The target was a GST N-terminal domain-containing protein from Gammaproteobacteria, or possibly one domain of it, with this sequence: MKVIRKLLGAIILFLDKVFTPSSINRSTEEQEVVDNATKNLKLYQFKSCPFCVKVRRQIKRLNLNIEIVEVKPGTSSETDLINLGGKRKVPCLRITKENSDKWLYESNDIIKYLEKEYF

Its site joined the hydrophobic face of the N-terminal helix to a later helix bearing both nonpolar and basic side chains. The starting design was a 67-residue minibinder: NPPSSDEDLSPAQFRRMMRQIIALIRRARRAVRAAARTASGEEDFADRAFEILLDTVIEMLAVVNAD

Modelled complex:
């Protein structure tokens, strides 16, 4: 079953590259404001996870620059997701502010959050 | 030819899994045809079709993992 999962993941990544979604455009000044606002965001992911692909496509549609953190076993990316976020689950959007460190799970909730905040 | 991932499935379990996957493919095909009728252009259709593909892959993985 691992081979099937890897094959499906590879196919999805290939098709995602071929069929890149259209992005909104902003003035240079508006884009700088957005880029500064998104510096506090990190997306914890697995590259070939279909739920993570859904989130990355939304990031492209909204023309956002968000740091991508590939979660790897035995690294701080995994331990931070578990210990600070509370669940070993991806995708997860980490939202760090002066007084808060919010971990938003569920691809649909992440997609709605990004649209509300940056569309 | 390496059957290692399939050696733990009975023939009945394998046939059931394949029927579920085929049903998911047929459903995806119907959804893509419906999207072709209602899409507002090639880019809209491509995006909707890819979303259908992603959802179908998610459901196929759930079928595979239920074994």
């Amino acid at each position: 079953m691992k081979v099937i999962r890897k094959l499906l993941g590879a196919i999805i990544l290939f098709l995602d590259k071929v069929f890149t979604p259209s992005s909104i455009n902003r003035s240079t000044e508006e884009q700088e404001v957005v880029d500064n606002a998104t510096k506090n965001l990190k997306l914890y992911q697995f590259k070939s996870c279909p739920f993570c692909v859904k989130v990355r496509r939304q990031i492209k549609r909204l023309n956002l620059n968000i740091e991508i953190v590939e979660v790897k076993p035995g690294t701080s990316s995994e331990t931070d997701l578990i210990n600070l976020g509370g669940k070993r689950k991806v995708p997860c959007l980490r939202i760090t502010k002066e007084n808060s460190d919010k971990w938003l799970y569920e691809s649909n909730d992440i997609i709605k959050y990004l649209e509300k905040e940056y569309f | 030819n390496p059957p290692s991932s399939d050696e733990d499935l009975s023939p009945a379990q394998f046939r059931r899994m394949m029927r579920q996957i085929i049903a998911l493919i047929r459903r995806a095909r119907r959804a893509v045809r419906a999207a072709a009728r209602t899409a507002s252009g090639e880019e809209d259709f491509a995006d909707r079709a890819f979303e259908i593909l992603l959802d179908t892959v998610i459901e196929m993985l759930a079928v595979v993992n239920a074994d």

The binder's second helix supplied most of the interface. Its Phe50, Leu54, Val57, Ile58 and Leu61 covered a surface that included target Leu8, Ile12, Leu15 and Pro50, while its Asp47, Glu51 and Asp55 formed salt bridges to the target's basic cluster of Lys54, Arg57 and Arg61. All structures, and all judgments of stronger, weaker or unchanged binding, were computed rather than measured.

In the first trial, D67P did essentially nothing to predicted binding. Neither aspartate nor proline at the binder's C-terminus kept a steady contact with the target, and the starting design remained the best design so far.

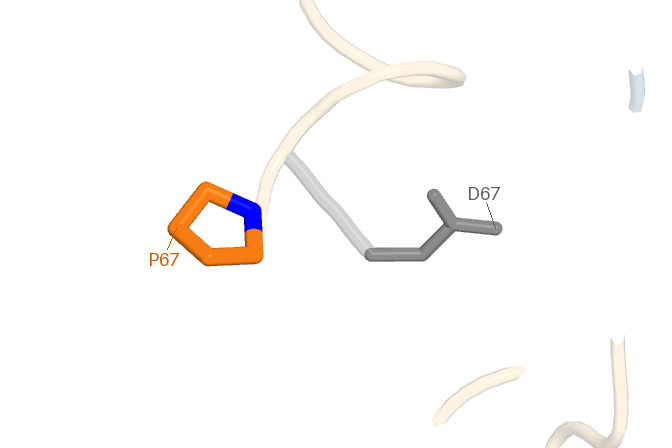
D67P, with the old binder laid onto the new pose, the old side chain gray and the new one orange; target residues, blue in close-ups, are too distant to appear here. Here and below, any dashes link polar atoms that lie close in one sampled model; the description keeps to bonds found in a majority of the models.

Grafting V57I onto the starting design left its modelled grip about the same. Both side chains lay against target Leu8 and Ile12, so this hydrophobic patch apparently accepted an extra carbon without rewarding it. Valine was kept.

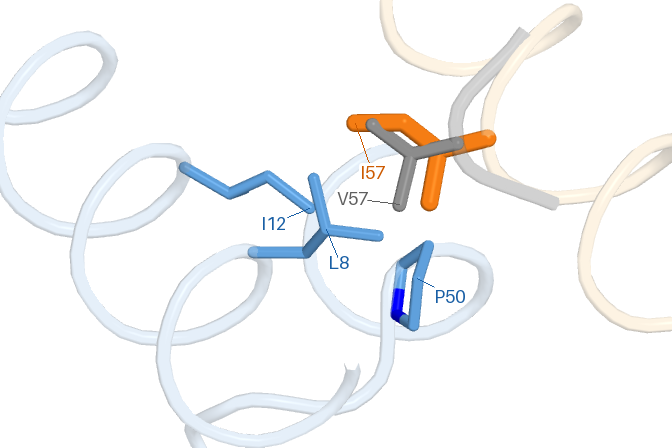
V57I beside target Leu8, Ile12 and Pro50.

The next trial, D67Y, registered no real change in predicted binding. Although binder Leu9 and Met60 gained contacts with target Met1 and Leu8, respectively, the terminal tyrosine found no lasting partner, and the edit was dropped.

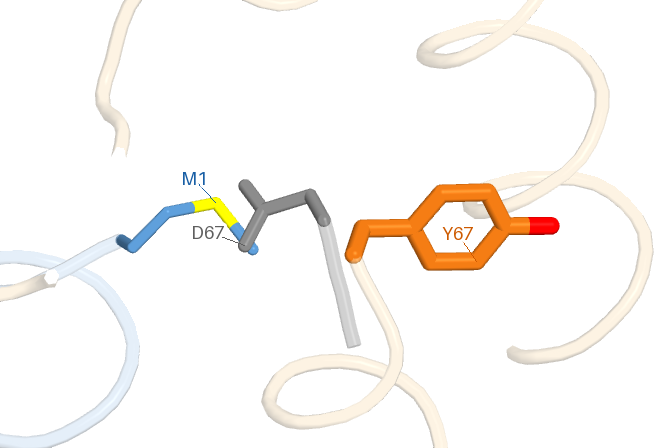
D67Y with target Met1.

When A46R was introduced, predicted binding improved. Binder Ala46 had made no steady contact, whereas arginine reached target Phe19, which binder Phe50 now also touched. The long aliphatic stem of arginine can lie against an aromatic ring, and this probably helped offset the loss of the salt bridges from binder Asp47 to target Arg57 and Arg61. A46R was carried forward.

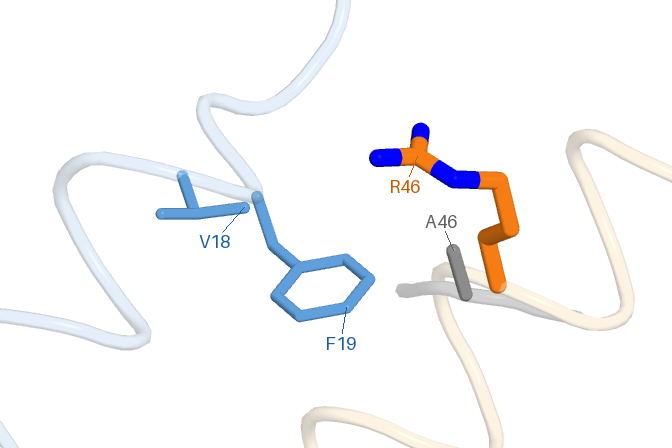
A46R beside target Val18 and Phe19.

The effect of adding L54I was a large improvement in computed binding. Leucine had touched target Ile12, Pro50 and Lys54; isoleucine kept only the nonpolar partners. Elsewhere, binder Ala49 and Leu53 settled against target Phe19 and binder Asp47 regained target Arg57, while some contacts lapsed, including the bridge from binder Glu51 to target Arg61. Moving the side-chain branch nearer the backbone may have let the whole helix seat better. The variant with A46R and L54I became the best design so far.

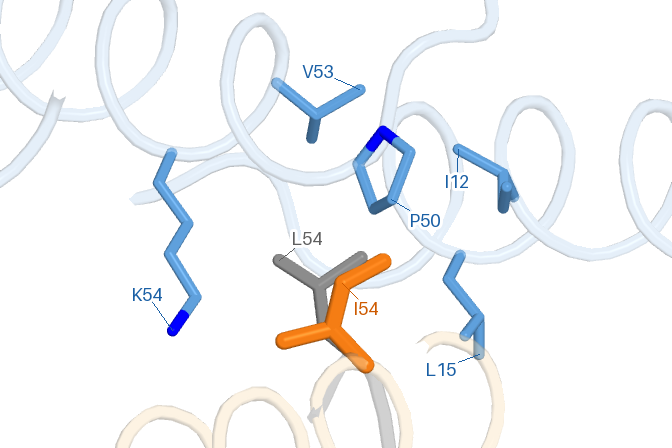
L54I among target Ile12, Leu15, Pro50, Val53 and Lys54.

Placing V57Y on this design greatly loosened its predicted grip. Tyrosine retained valine's contacts with target Leu8 and Ile12 and added Pro50, but binder Arg46 lost the hydrogen bonds it had by then formed to the backbone of target Val18 and Thr20. Binder Ala49 also left target Phe19. A position that had tolerated isoleucine seemed too cramped for a ring, which may have displaced the helix, and the edit was discarded.

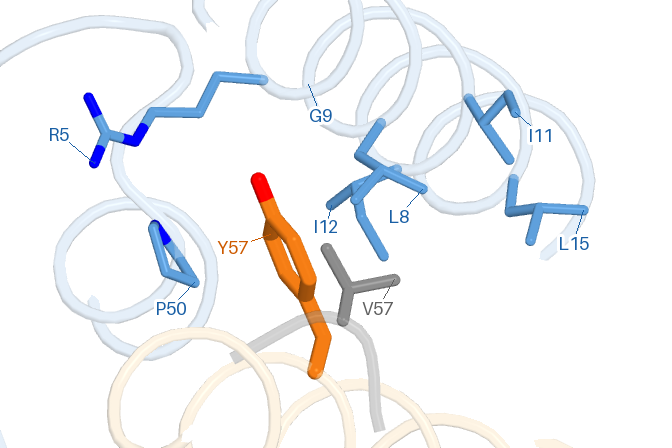
V57Y with nearby target residues, including Leu8, Ile12 and Pro50.

L61W was computed to be a large regression from the best design so far. Leucine had rested on target Leu8 and Pro50, while tryptophan lay against Arg5 and Leu8. Farther along the helix, binder Asp47 lost target Arg57 and binder Phe50 lost target Val53. The rigid indole was plausibly too bulky for this position, and leucine stayed.

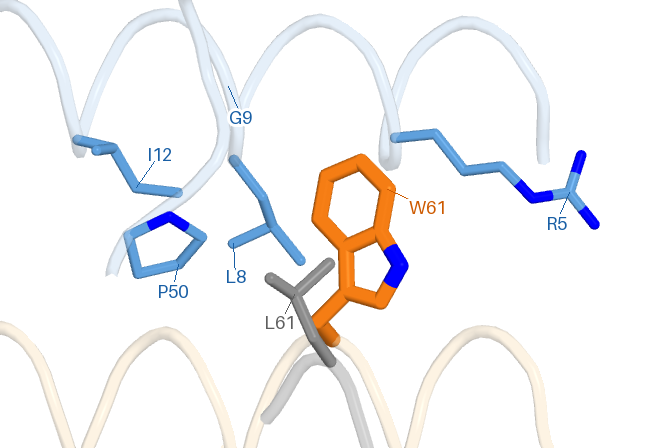
L61W with nearby target residues, including Arg5, Leu8 and Pro50.

With R46G introduced, binding was predicted to weaken. Glycine only grazed target Phe19 and had no side chain to replace arginine's hydrogen bonds to the backbone of target Val18 and Thr20. Both alanine and glycine had now ranked below arginine, suggesting that reach mattered here, although glycine may also have destabilized the helix. The binder kept Arg46.

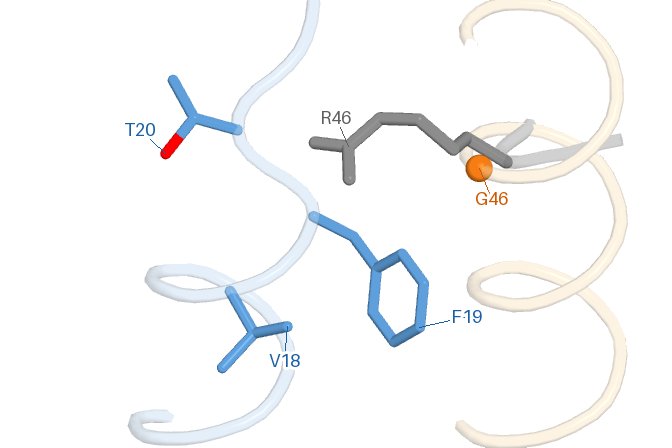
R46G beside target Val18, Phe19 and Thr20.

What M60H did to predicted binding was reduce it sharply. Methionine had leaned on target Leu8, but the histidine variant could not be placed reliably on the target, leaving no new contacts to interpret. A flexible, nonpolar chain may simply have suited that leucine better than a polar ring. The edit was set aside.

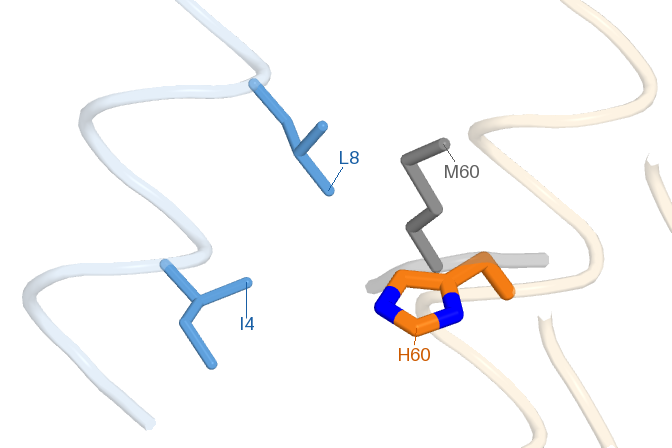
M60H with target Ile4 and Leu8.

Grafting F50Y onto the best design so far left its expected grip essentially unchanged. The ring still met target Leu15, Phe19 and Arg57, though no longer Val53, and salt bridges to target Arg57 and Lys54 disappeared elsewhere. Preserving most of the aromatic packing appeared to be enough, and phenylalanine was retained.

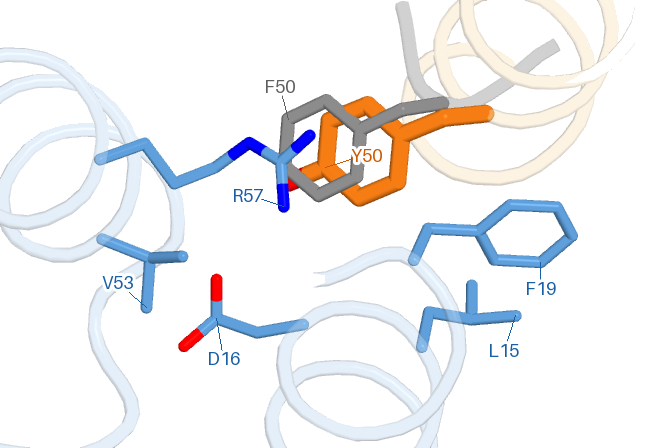
F50Y among target Leu15, Asp16, Phe19, Val53 and Arg57.

For N65D, the prediction was no appreciable change. The hydrogen bond from asparagine to target Arg5 became a salt bridge, but at the rim of an interface, where water competes for charges, such an exchange may gain little. The edit was not kept.

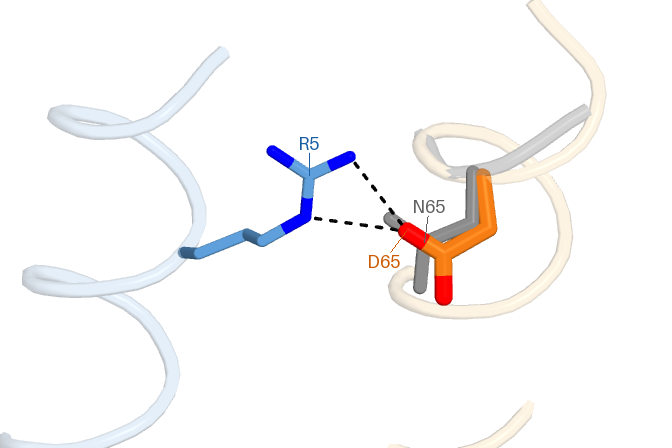
N65D beside target Arg5.

When L53I was introduced, modelled binding weakened greatly. Leucine had spanned target Leu15 and Phe19, whereas isoleucine reached only Leu15. Binder Ala49 and Phe50 also lost target Phe19, and binder Arg46 lost its hydrogen bond to target Thr20. The substitution that had helped at neighboring position 54 thus seemed to unravel the packing around the target's aromatic ring, and it was rejected.

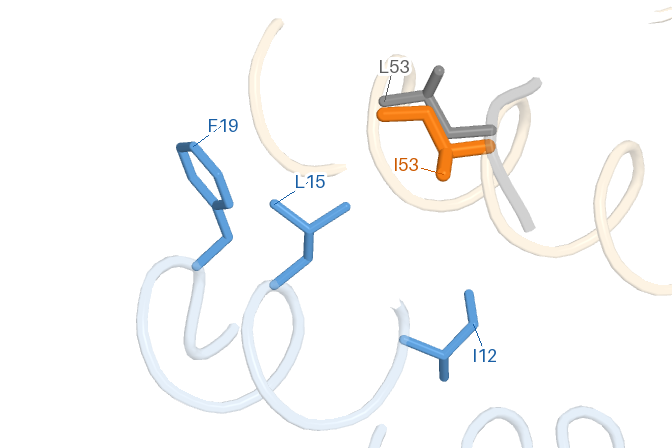
L53I beside target Ile12, Leu15 and Phe19.

The P2N variant had essentially no effect on computed binding. This position lay in the binder's N-terminal loop, where neither residue engaged the target steadily, and proline remained.

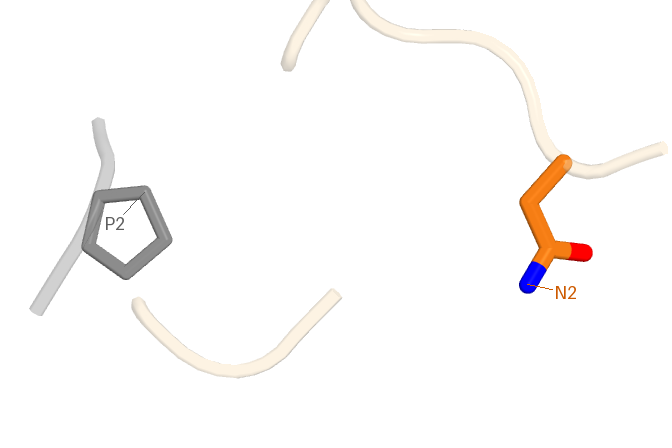
P2N, with the old binder laid onto the new pose and no target residue near enough to draw.

Adding S4D left the predicted grip much as it was. Neither serine nor aspartate in this loop held on to the target, and the loss of a hydrogen bond between binder Glu43 and target Ser22 carried no evident cost. The edit went no further.

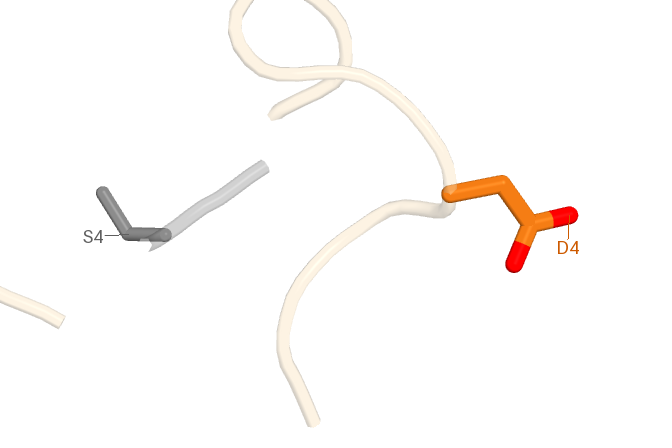
S4D, with the old binder laid onto the new pose and no target residue within drawing range.

L61Q came out as a predicted improvement on the best design so far. Glutamine kept leucine's contact with target Leu8 and gave up the one with Pro50. Nothing was gained elsewhere, so the contacts did not explain the result. L61Q was carried forward with A46R and L54I.

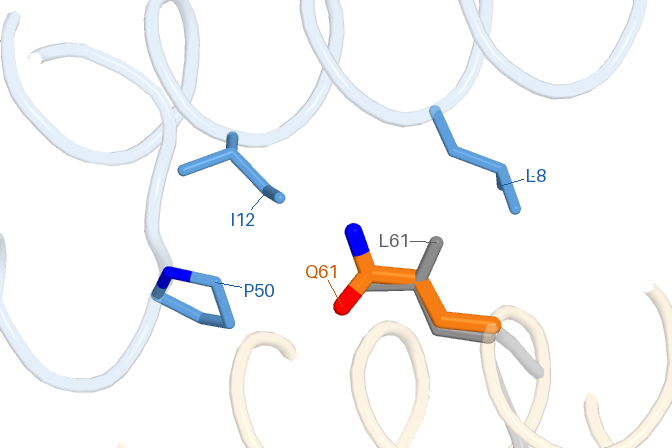
L61Q beside target Leu8, Ile12 and Pro50.

When Q61V was introduced into that design, predicted binding fell steeply. Valine touched target Leu8 just as glutamine had, and the only other difference was a new contact between binder Phe50 and target Asp16, which offered no clear explanation. Since glutamine had outranked leucine, tryptophan and valine, one inference was that the position favored a slender, flexible chain with a polar tip. Glutamine was kept.

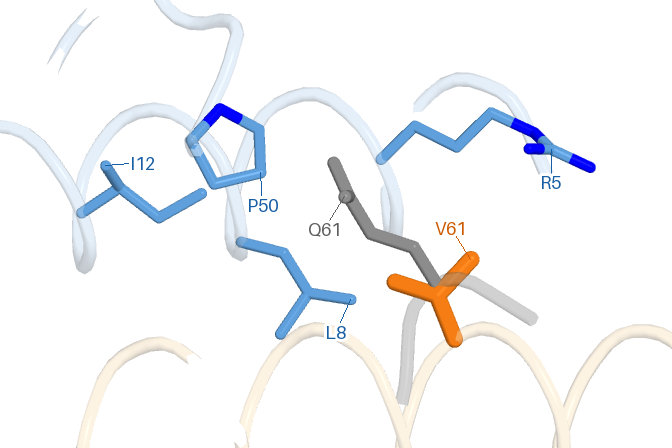
Q61V among target Arg5, Leu8, Ile12 and Pro50.

The best design overall carried A46R, L54I and L61Q, and it was predicted to bind far better than the start, with a confidently modelled interface: NPPSSDEDLSPAQFRRMMRQIIALIRRARRAVRAAARTASGEEDFRDRAFEILIDTVIEMQAVVNAD

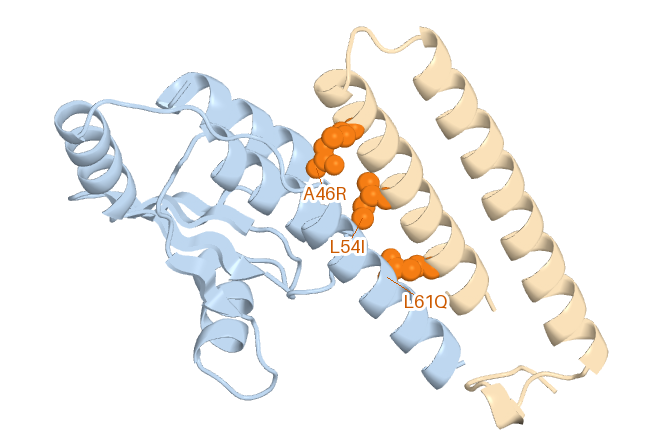
The final complex, with the target pale blue, the binder pale orange and the side chains that differ from the start shown as orange spheres.

Against this target, the predictions favored a helix with a closely fitted hydrophobic face. Its center called for phenylalanine or tyrosine at binder position 50, leucine at 53 across target Leu15 and Phe19, isoleucine at 54 against target Ile12 and Pro50, and valine or isoleucine at 57 against target Leu8 and Ile12. Binder Ile58 covered target Pro50 and Phe51 but was never varied. The flanks favored long, flexible side chains: binder Arg46 to reach target Phe19 and the adjacent backbone, and binder Met60 and Gln61 beside target Leu8.

The predictions disfavored large rings at binder positions 57 and 61, isoleucine at 53, valine at 61, histidine at 60 and very small residues at 46. Edits to the binder's terminal loops made little difference, and individual salt bridges came and went without tracking the outcome, so side-chain shape along the helix appeared to matter most.